Engineer: Which surface does this nanobody cover on its target, a recombinase family protein from Streptomyces?

The target sequence is MAEHSPQPSLPTAAQLGSPRALGVVRLSTVTGVTTSPDRQRAAILLCAERLRLTLIAEAADLGVSARQTSPFDRPSLSSWLQRPDAFDAVVWSHVDRAVRSVPHMSQLLDWGKKHTTTLIFAMPEGLVPHPRP

The starting nanobody is QVQLQESGGGLVQAGGSLRLSCAASGRTSSIFLVGWFRQAPGTEREFVAAISTSSGSTYYADSVKGRFTISIDKAKNTVYLQMNSLKPEDTAVYYCAATTLGASGEFEKYWGQGTQVTVSS

Structure prediction before any mutation:
């Protein structure tokens, strides 16, 4: 059964009364030598709940190496990063789900600063400021 | 859409047990995580426990590990929270929440109405 209308567009922060978060999942292989998608999703959802963010969508890049590709070259994530006004924060379960090199981390931090987008790593060491109050 | 109905709350003495139930109806096939949250007066809502509907993996807040057990009966579309060794600080309204992930990657979250748990000393 379909919802009331055609597939809904992404909500604004005003419609939700809270900052909008993009959850990001990445696996280097589909064979499961890394954290499974379910565990990444759970960490992201619980982090967003703790921080009072509304998790609006997921970008998933399965079979994609963080060592070999920058965040801006990953198919699903890169399409979202081209639309910075659609969300206020980006949440990964761990830093290594986002980047595995200093140059890629620098690119990501510069992008976040430019667009005033908060970058959040749900598991240890991933504290960054919220978007503007 | 998805509707959630909680039950099983009530008054219990410290050290006692309660079992909460959350029955889901509607478009339940898109649910990938069901969880329990609680809110005591004057506090922010806090996570208690969650279970993945696909893998059965469970997650617990540190404050309830070893005392609470979350489980699912998929045939009944019902998630349970078994609460043992209850303490006065467990007193709160307990809410069931279900999260769906759509084919286009959209998340939606559904909440029950809440059920009161009161633990007396």
């Amino acid at each position: 059964m379909a919802e009331h209308s055609p597939q809904p567009s992404l909500p604004t922060a005003a419609q939700l009364g809270s900052p909008r978060a993009l959850g990001v999942v990445r696996l280097s292989t589909v064979t499961g030598v890394t954290t499974s998608p379910d565990r990444q999703r759970a960490a992201i959802l619980l982090c967003a709940e703790r921080l009072r963010l509304t998790l609006i969508a997921e970008a998933a890049d399965l079979g994609v190496s963080a060592r070999q590709t920058s965040p801006f070259d990953r198919p699903s994530l890169s399409s979202w990063l081209q639309r910075p006004d659609a969300f206020d924060a980006v949440v990964w379960s761990h830093v290594d789900r986002a980047v595995r090199s200093v140059p890629h981390m620098s690119q990501l931090l510069d992008w976040g600063k430019k667009h005033t987008t908060t970058l959040i790593f749900a598991m240890p060491e991933g504290l960054v400021p919220h978007p503007r109050p | 859409q998805v509707q959630l109905q909680e039950s099983g709350g009530g008054l219990v003495q410290a050290g006692g047990s309660l079992r909460l139930s959350c029955a889901a109806s509607g478009r339940t096939s898109s649910i990938f995580l069901v969880g329990w949250f609680r809110q005591a007066p004057g506090t922010e809502r806090e996570f208690v426990a969650a279970i993945s509907t696909s893998s059965g993996s469970t997650y617990y807040a540190d404050s309830v590990k070893g005392r609470f057990t979350i489980s699912i009966d998929k045939a009944k579309n019902t998630v349970y929270l078994q609460m043992n060794s209850l303490k006065p600080e467990d007193t709160a309204v307990y809410y069931c929440a279900a999260t769906t992930l759509g084919a286009s990657g959209e998340f939606e979250k559904y909440w029950g109405q809440g059920t009161q748990v009161t633990v007396s000393s």

Analyst: It covers a helical face running from Asp38 to Glu49 and the adjoining loop and strand through Glu58, with each chain numbered sequentially. All structures and binding effects here are computed estimates, untested by experiment.

Engineer: Tell me whether changing the binder's leucine 33 to arginine gains or loses affinity.

Analyst: It loses predicted affinity. Leu33, in CDR1, grazes the target's Leu45, and the variant cannot be placed reliably. A long, charged side chain probably suits that hydrophobic spot poorly.

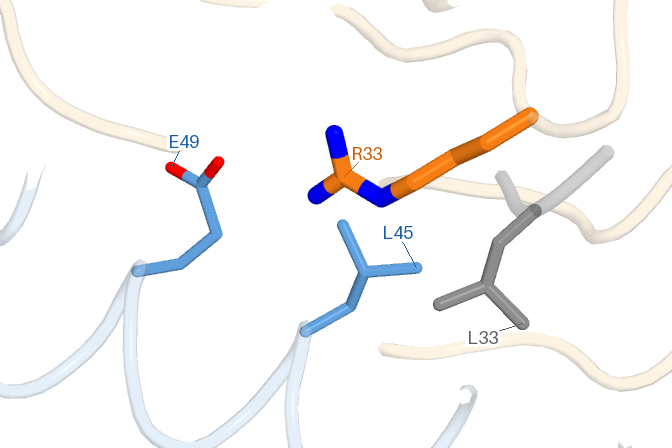
Leucine 33 to arginine near Leu45 and Glu49, with the old side chain gray, the new one orange and target residues blue. Dashes in these pictures mark polar contacts in a single prediction; only those that persist from model to model count as bonds in the text.

Engineer: What's the verdict on tyrosine 59 to lysine, in CDR2?

Analyst: Unfavorable: weaker predicted binding. Tyr59 rests against the target's Ala42, while lysine leaves the pose uncertain. A flexible, charged chain may be a poor cover for that small nonpolar residue.

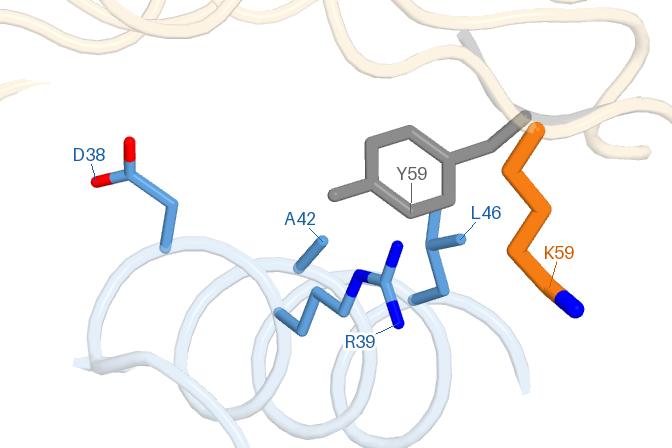
Tyrosine 59 to lysine, overlaid on the parent's pose, near target Arg39, Ala42 and Leu46.

Engineer: Can tyrosine 59 to phenylalanine out-bind the parent?

Analyst: No, it is predicted to fall short, again without a dependable pose. A ring alone is apparently insufficient. The hydroxyl may matter, though the Ala42 contact doesn't show why.

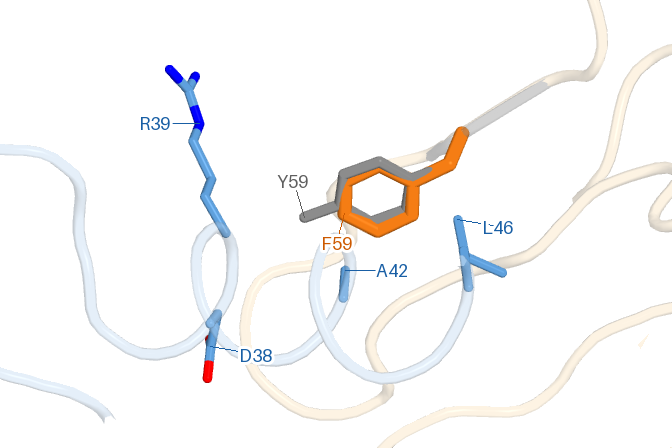
Tyrosine 59 to phenylalanine, overlaid on the parent's pose, near target Arg39, Ala42 and Leu46.

Engineer: Does leucine 101 to glycine, in CDR3, gain or lose affinity?

Analyst: It loses affinity in the model. Leu101 lies against the target's Arg41 and Glu58. Glycine has no side chain to fill that space, which may explain the variant's uncertain placement.

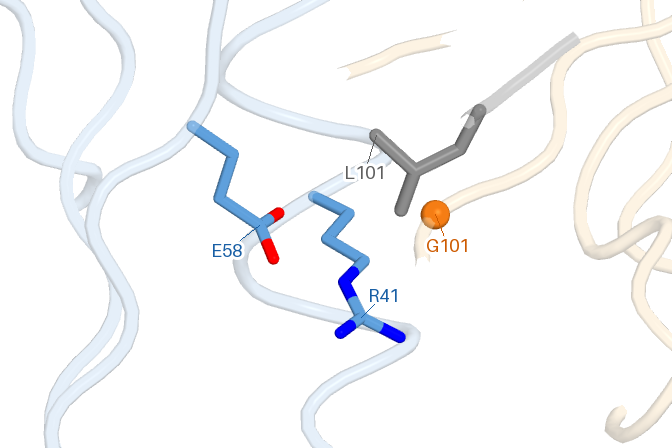
Leucine 101 to glycine beside target Arg41 and Glu58.

Engineer: What's the verdict on serine 52 to aspartate, in CDR2?

Analyst: Unfavorable: binding is expected to weaken, and no clear pose emerges. Ser52 just brushes the target's Asp38, so aspartate could bring two negative charges together.

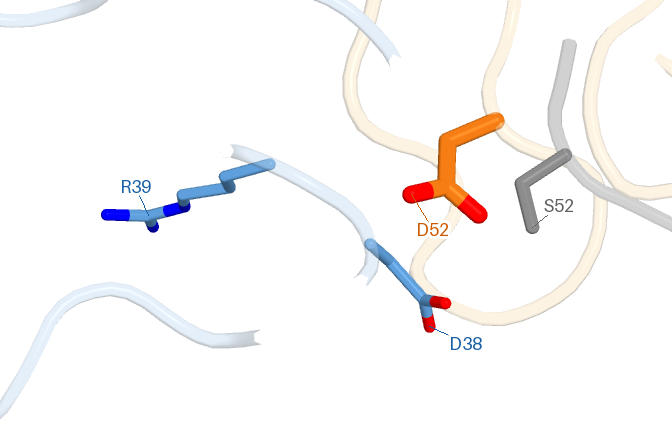
Serine 52 to aspartate near target Asp38 and Arg39.

Engineer: Can phenylalanine 32 to tyrosine, in CDR1, out-bind the parent?

Analyst: No, it falls short in the prediction. Phe32 leans on the target's Arg41 and Leu45, but the tyrosine variant has no trustworthy placement. The added polar tip may be hard to accommodate.

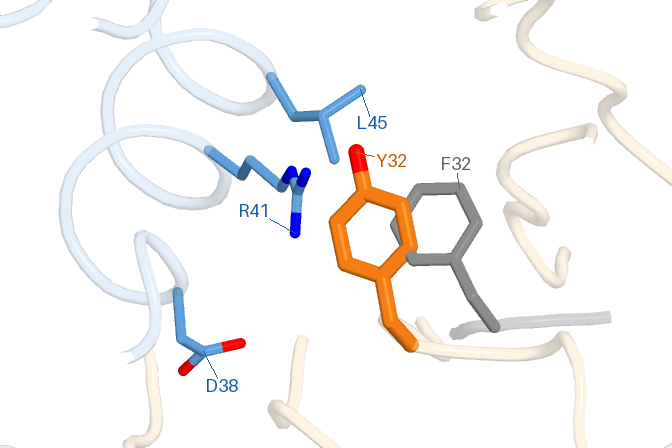
Phenylalanine 32 to tyrosine near target Asp38, Arg41 and Leu45.

Engineer: Tell me whether phenylalanine 107 to tyrosine, in CDR3, gains or loses affinity.

Analyst: It gains a great deal of predicted affinity and becomes the parent. Phe107 contacts the target's Leu45 and Leu55 through Glu58, with a backbone hydrogen bond to Ile56. Tyrosine keeps all but the Leu45 contact and adds a hydrogen bond to Glu58, the likely source of the gain.

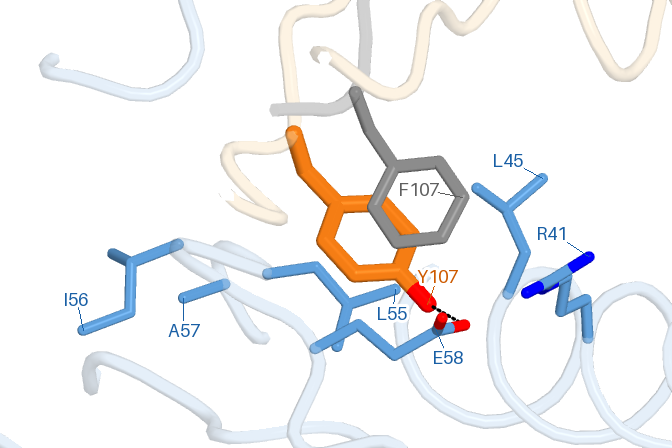
Phenylalanine 107 to tyrosine beside target Leu45 and Leu55 through Glu58.

Engineer: What's the verdict on lysine 109 to asparagine, also in CDR3?

Analyst: Unfavorable: much weaker predicted binding. Lys109 forms a salt bridge with the target's Glu49. Asparagine is shorter and neutral, and losing that pairing plausibly explains why the pose becomes doubtful.

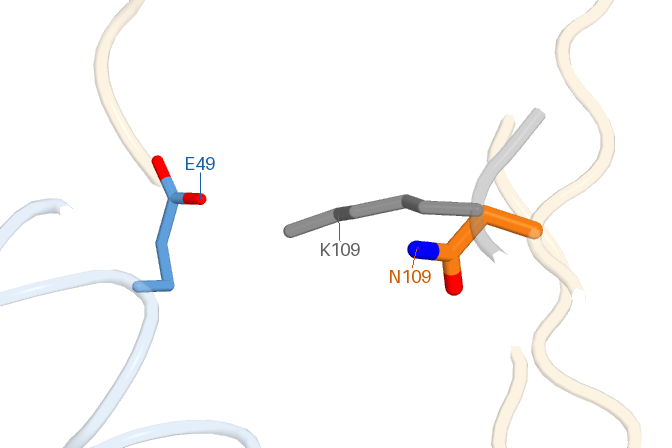
Lysine 109 to asparagine beside target Glu49.

Engineer: Can phenylalanine 32 to glycine out-bind the parent?

Analyst: No, it is expected to fall short. Phe32 touches the target's Arg41, whereas glycine holds no lasting contact. The binder shifts, and its Tyr59 meets the target's Leu127, apparently without compensating.

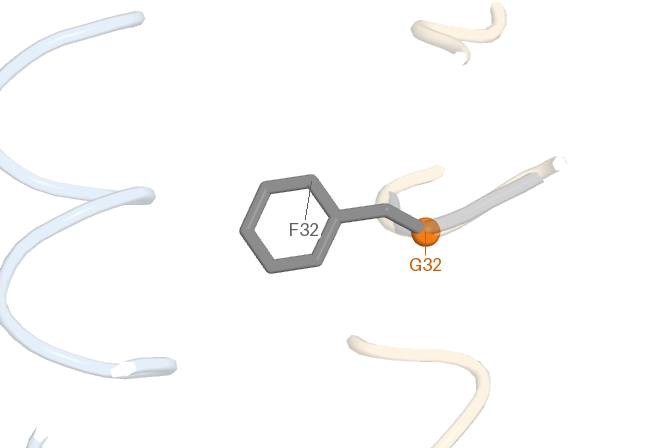
Phenylalanine 32 to glycine, with the parent overlaid on the new pose and no target residue close enough to draw.

Engineer: Do phenylalanine 32 to alanine and serine 52 to lysine together gain or lose affinity?

Analyst: They lose heavily in predicted affinity, leaving no reliable pose. Alanine may be too short to reach the target's Arg41, and lysine too bulky near Asp38 despite its opposite charge. Neither edit can be blamed alone.

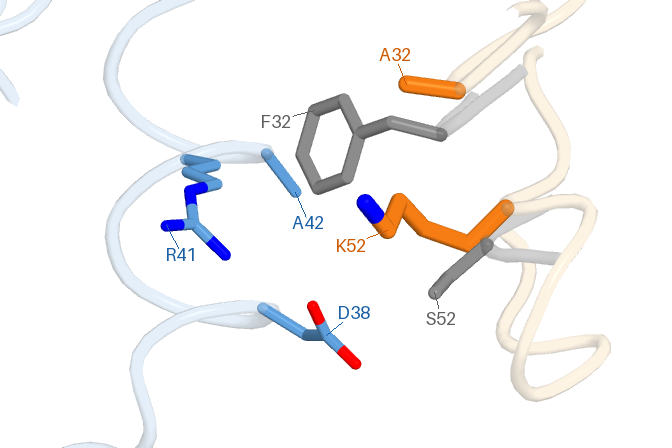
Phenylalanine 32 to alanine and serine 52 to lysine near target Asp38, Arg41 and Ala42.

Engineer: What's the verdict on phenylalanine 32 to valine?

Analyst: Favorable: stronger predicted binding, so this is the new parent. Valine touches the target's Arg41 just as phenylalanine does, so contacts alone don't explain it. Given tyrosine, glycine and the alanine pair, I infer that a medium-sized hydrophobic side chain fits best.

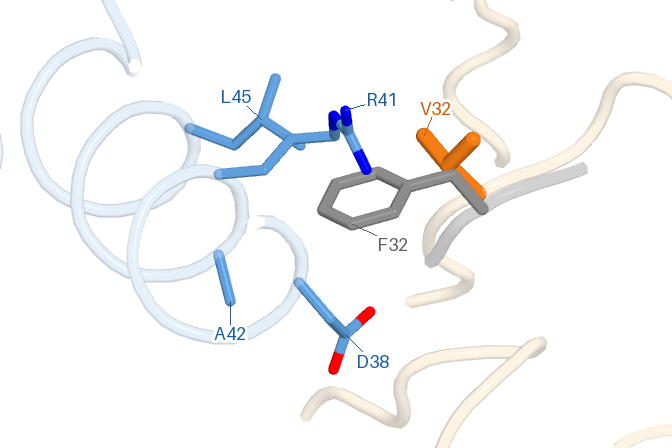
Phenylalanine 32 to valine near target Asp38, Arg41 and Leu45.

Engineer: Can alanine 50 to isoleucine, in CDR2, out-bind the parent?

Analyst: No, it falls short in the model. Ala50 only skims the target's Leu46. Isoleucine makes fuller contact, but the binder moves, suggesting that the extra bulk disturbs the fit.

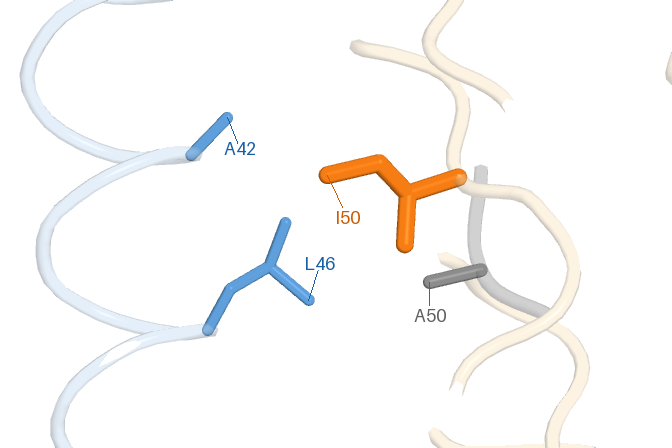
Alanine 50 to isoleucine near target Ala42 and Leu46.

Engineer: Tell me whether leucine 101 to tyrosine gains or loses affinity.

Analyst: Predicted affinity drops sharply. Leucine's fit against the target's Arg41 and Glu58 gives way to an unresolved pose. With glycine also weaker, this space seems to need filling, but by something smaller than tyrosine.

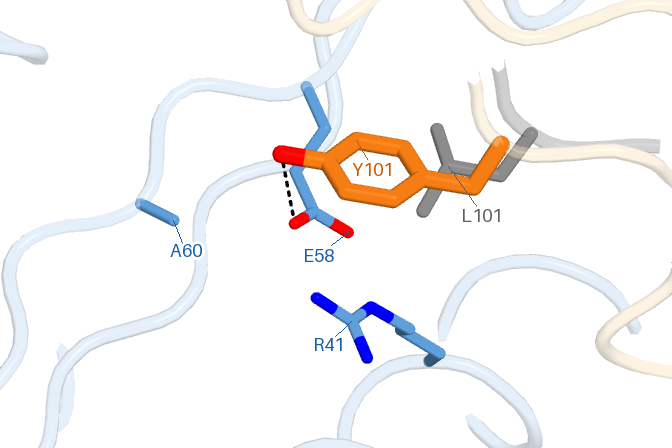
Leucine 101 to tyrosine near target Arg41, Glu58 and Ala60.

Engineer: What's the verdict on glycine 105 to glutamate, in CDR3?

Analyst: Unfavorable: weaker computed binding. The backbone hydrogen bond to the target's Glu58 survives, but the new glutamate presses against that same acidic residue, and the binder's Leu101 loses contact with Arg41. Repulsion or crowding could be responsible.

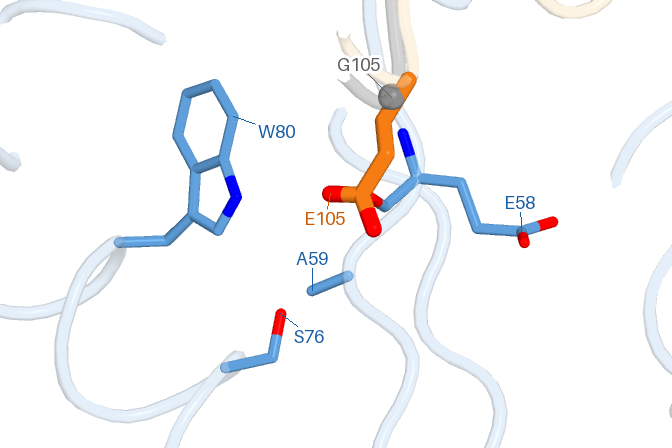
Glycine 105 to glutamate near target Glu58, Ala59, Ser76 and Trp80.

Engineer: Can serine 57 to glutamate in CDR2, with threonine 99 to asparagine in CDR3, out-bind the parent?

Analyst: Yes, it is predicted to, and both edits carry forward. Ser57 sits at the fringe of the target's Asp38 and Arg39, while Glu57 lies against Arg39 and forms a salt bridge. Asn99 keeps threonine's contact with Leu45. Meanwhile the binder's Val32 loses Arg41, and its Ser55 loses a hydrogen bond to Asp38. The salt bridge is a plausible cause, but neither edit is tested alone.

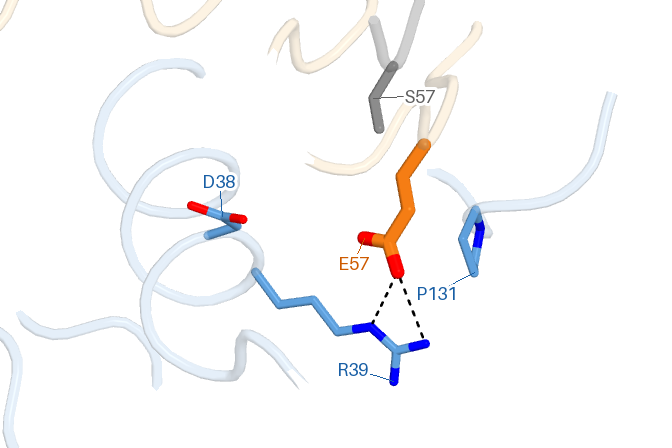
Serine 57 to glutamate near target Asp38, Arg39 and Pro131.

Engineer: Does glycine 102 to serine, in CDR3, gain or lose affinity?

Analyst: Neither; predicted affinity is about the same, and the parent stays. Neither residue engages the target consistently, which probably explains the tolerance.

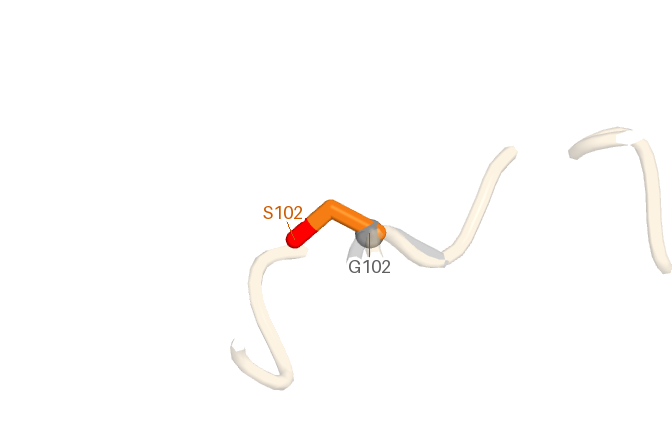
Glycine 102 to serine, with no target residue close enough to draw.

Engineer: What's the verdict on serine 55 to aspartate in CDR2, with glutamate 108 to serine in CDR3?

Analyst: Indifferent: no real change in predicted binding, so neither is kept. Ser55 lightly touches the target's Asp38, and aspartate puts a like charge nearby. Position 108 has no stable target contact either way. The pose shifts, perhaps easing the repulsion, but the two effects can't be separated.

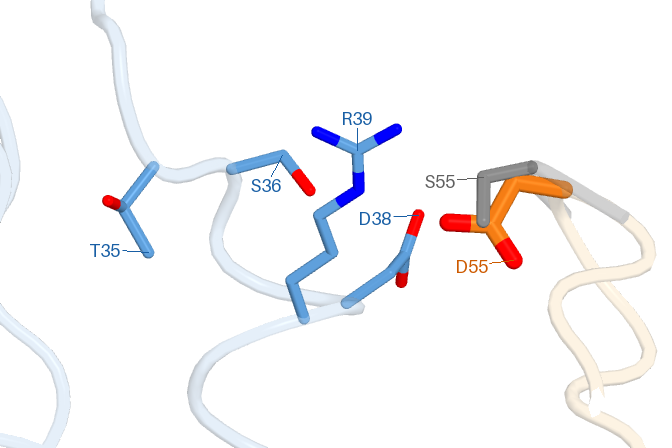
Serine 55 to aspartate near target Thr35, Ser36, Asp38 and Arg39.

Engineer: Which design is best overall?

Analyst: The one carrying Val32, Glu57, Asn99 and Tyr107. It is predicted to bind far better than the start, with a confidently modeled interface.

Its sequence is QVQLQESGGGLVQAGGSLRLSCAASGRTSSIVLVGWFRQAPGTEREFVAAISTSSGETYYADSVKGRFTISIDKAKNTVYLQMNSLKPEDTAVYYCAANTLGASGEYEKYWGQGTQVTVSS

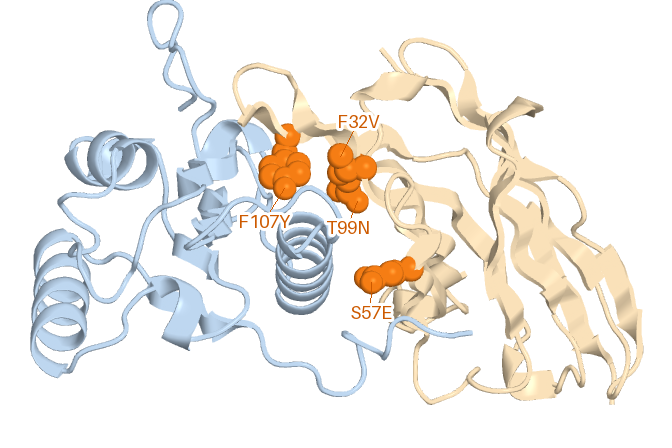
The final complex, with the target pale blue, the binder pale orange and the changed side chains as orange spheres.

Engineer: So what does this target want from a binder?

Analyst: The predictions favor a hydrophobic center ringed by complementary charges. The binder's Leu33, Asn99 and Tyr107 cover the target's Leu45, while Phe47 and Tyr59 cover Leu46. Tyr107 also lies along the target's strand and hydrogen-bonds to Glu58, with backbone bonds from Tyr107 and Gly105 securing CDR3.

At the rim, the binder's Lys109 and framework Arg45 pair with the target's Glu49, which its Phe37 also contacts. Binder Glu44 pairs with Arg52, Glu57 pairs with Arg39, and Ser54 hydrogen-bonds to Asp38.

On the binder, the models prefer valine at 32, tyrosine at 59, leucine at 101 and small residues at 50, 52 and 105. They argue against arginine at 33, acids at 52 or 105, and removing the positive charge at 109.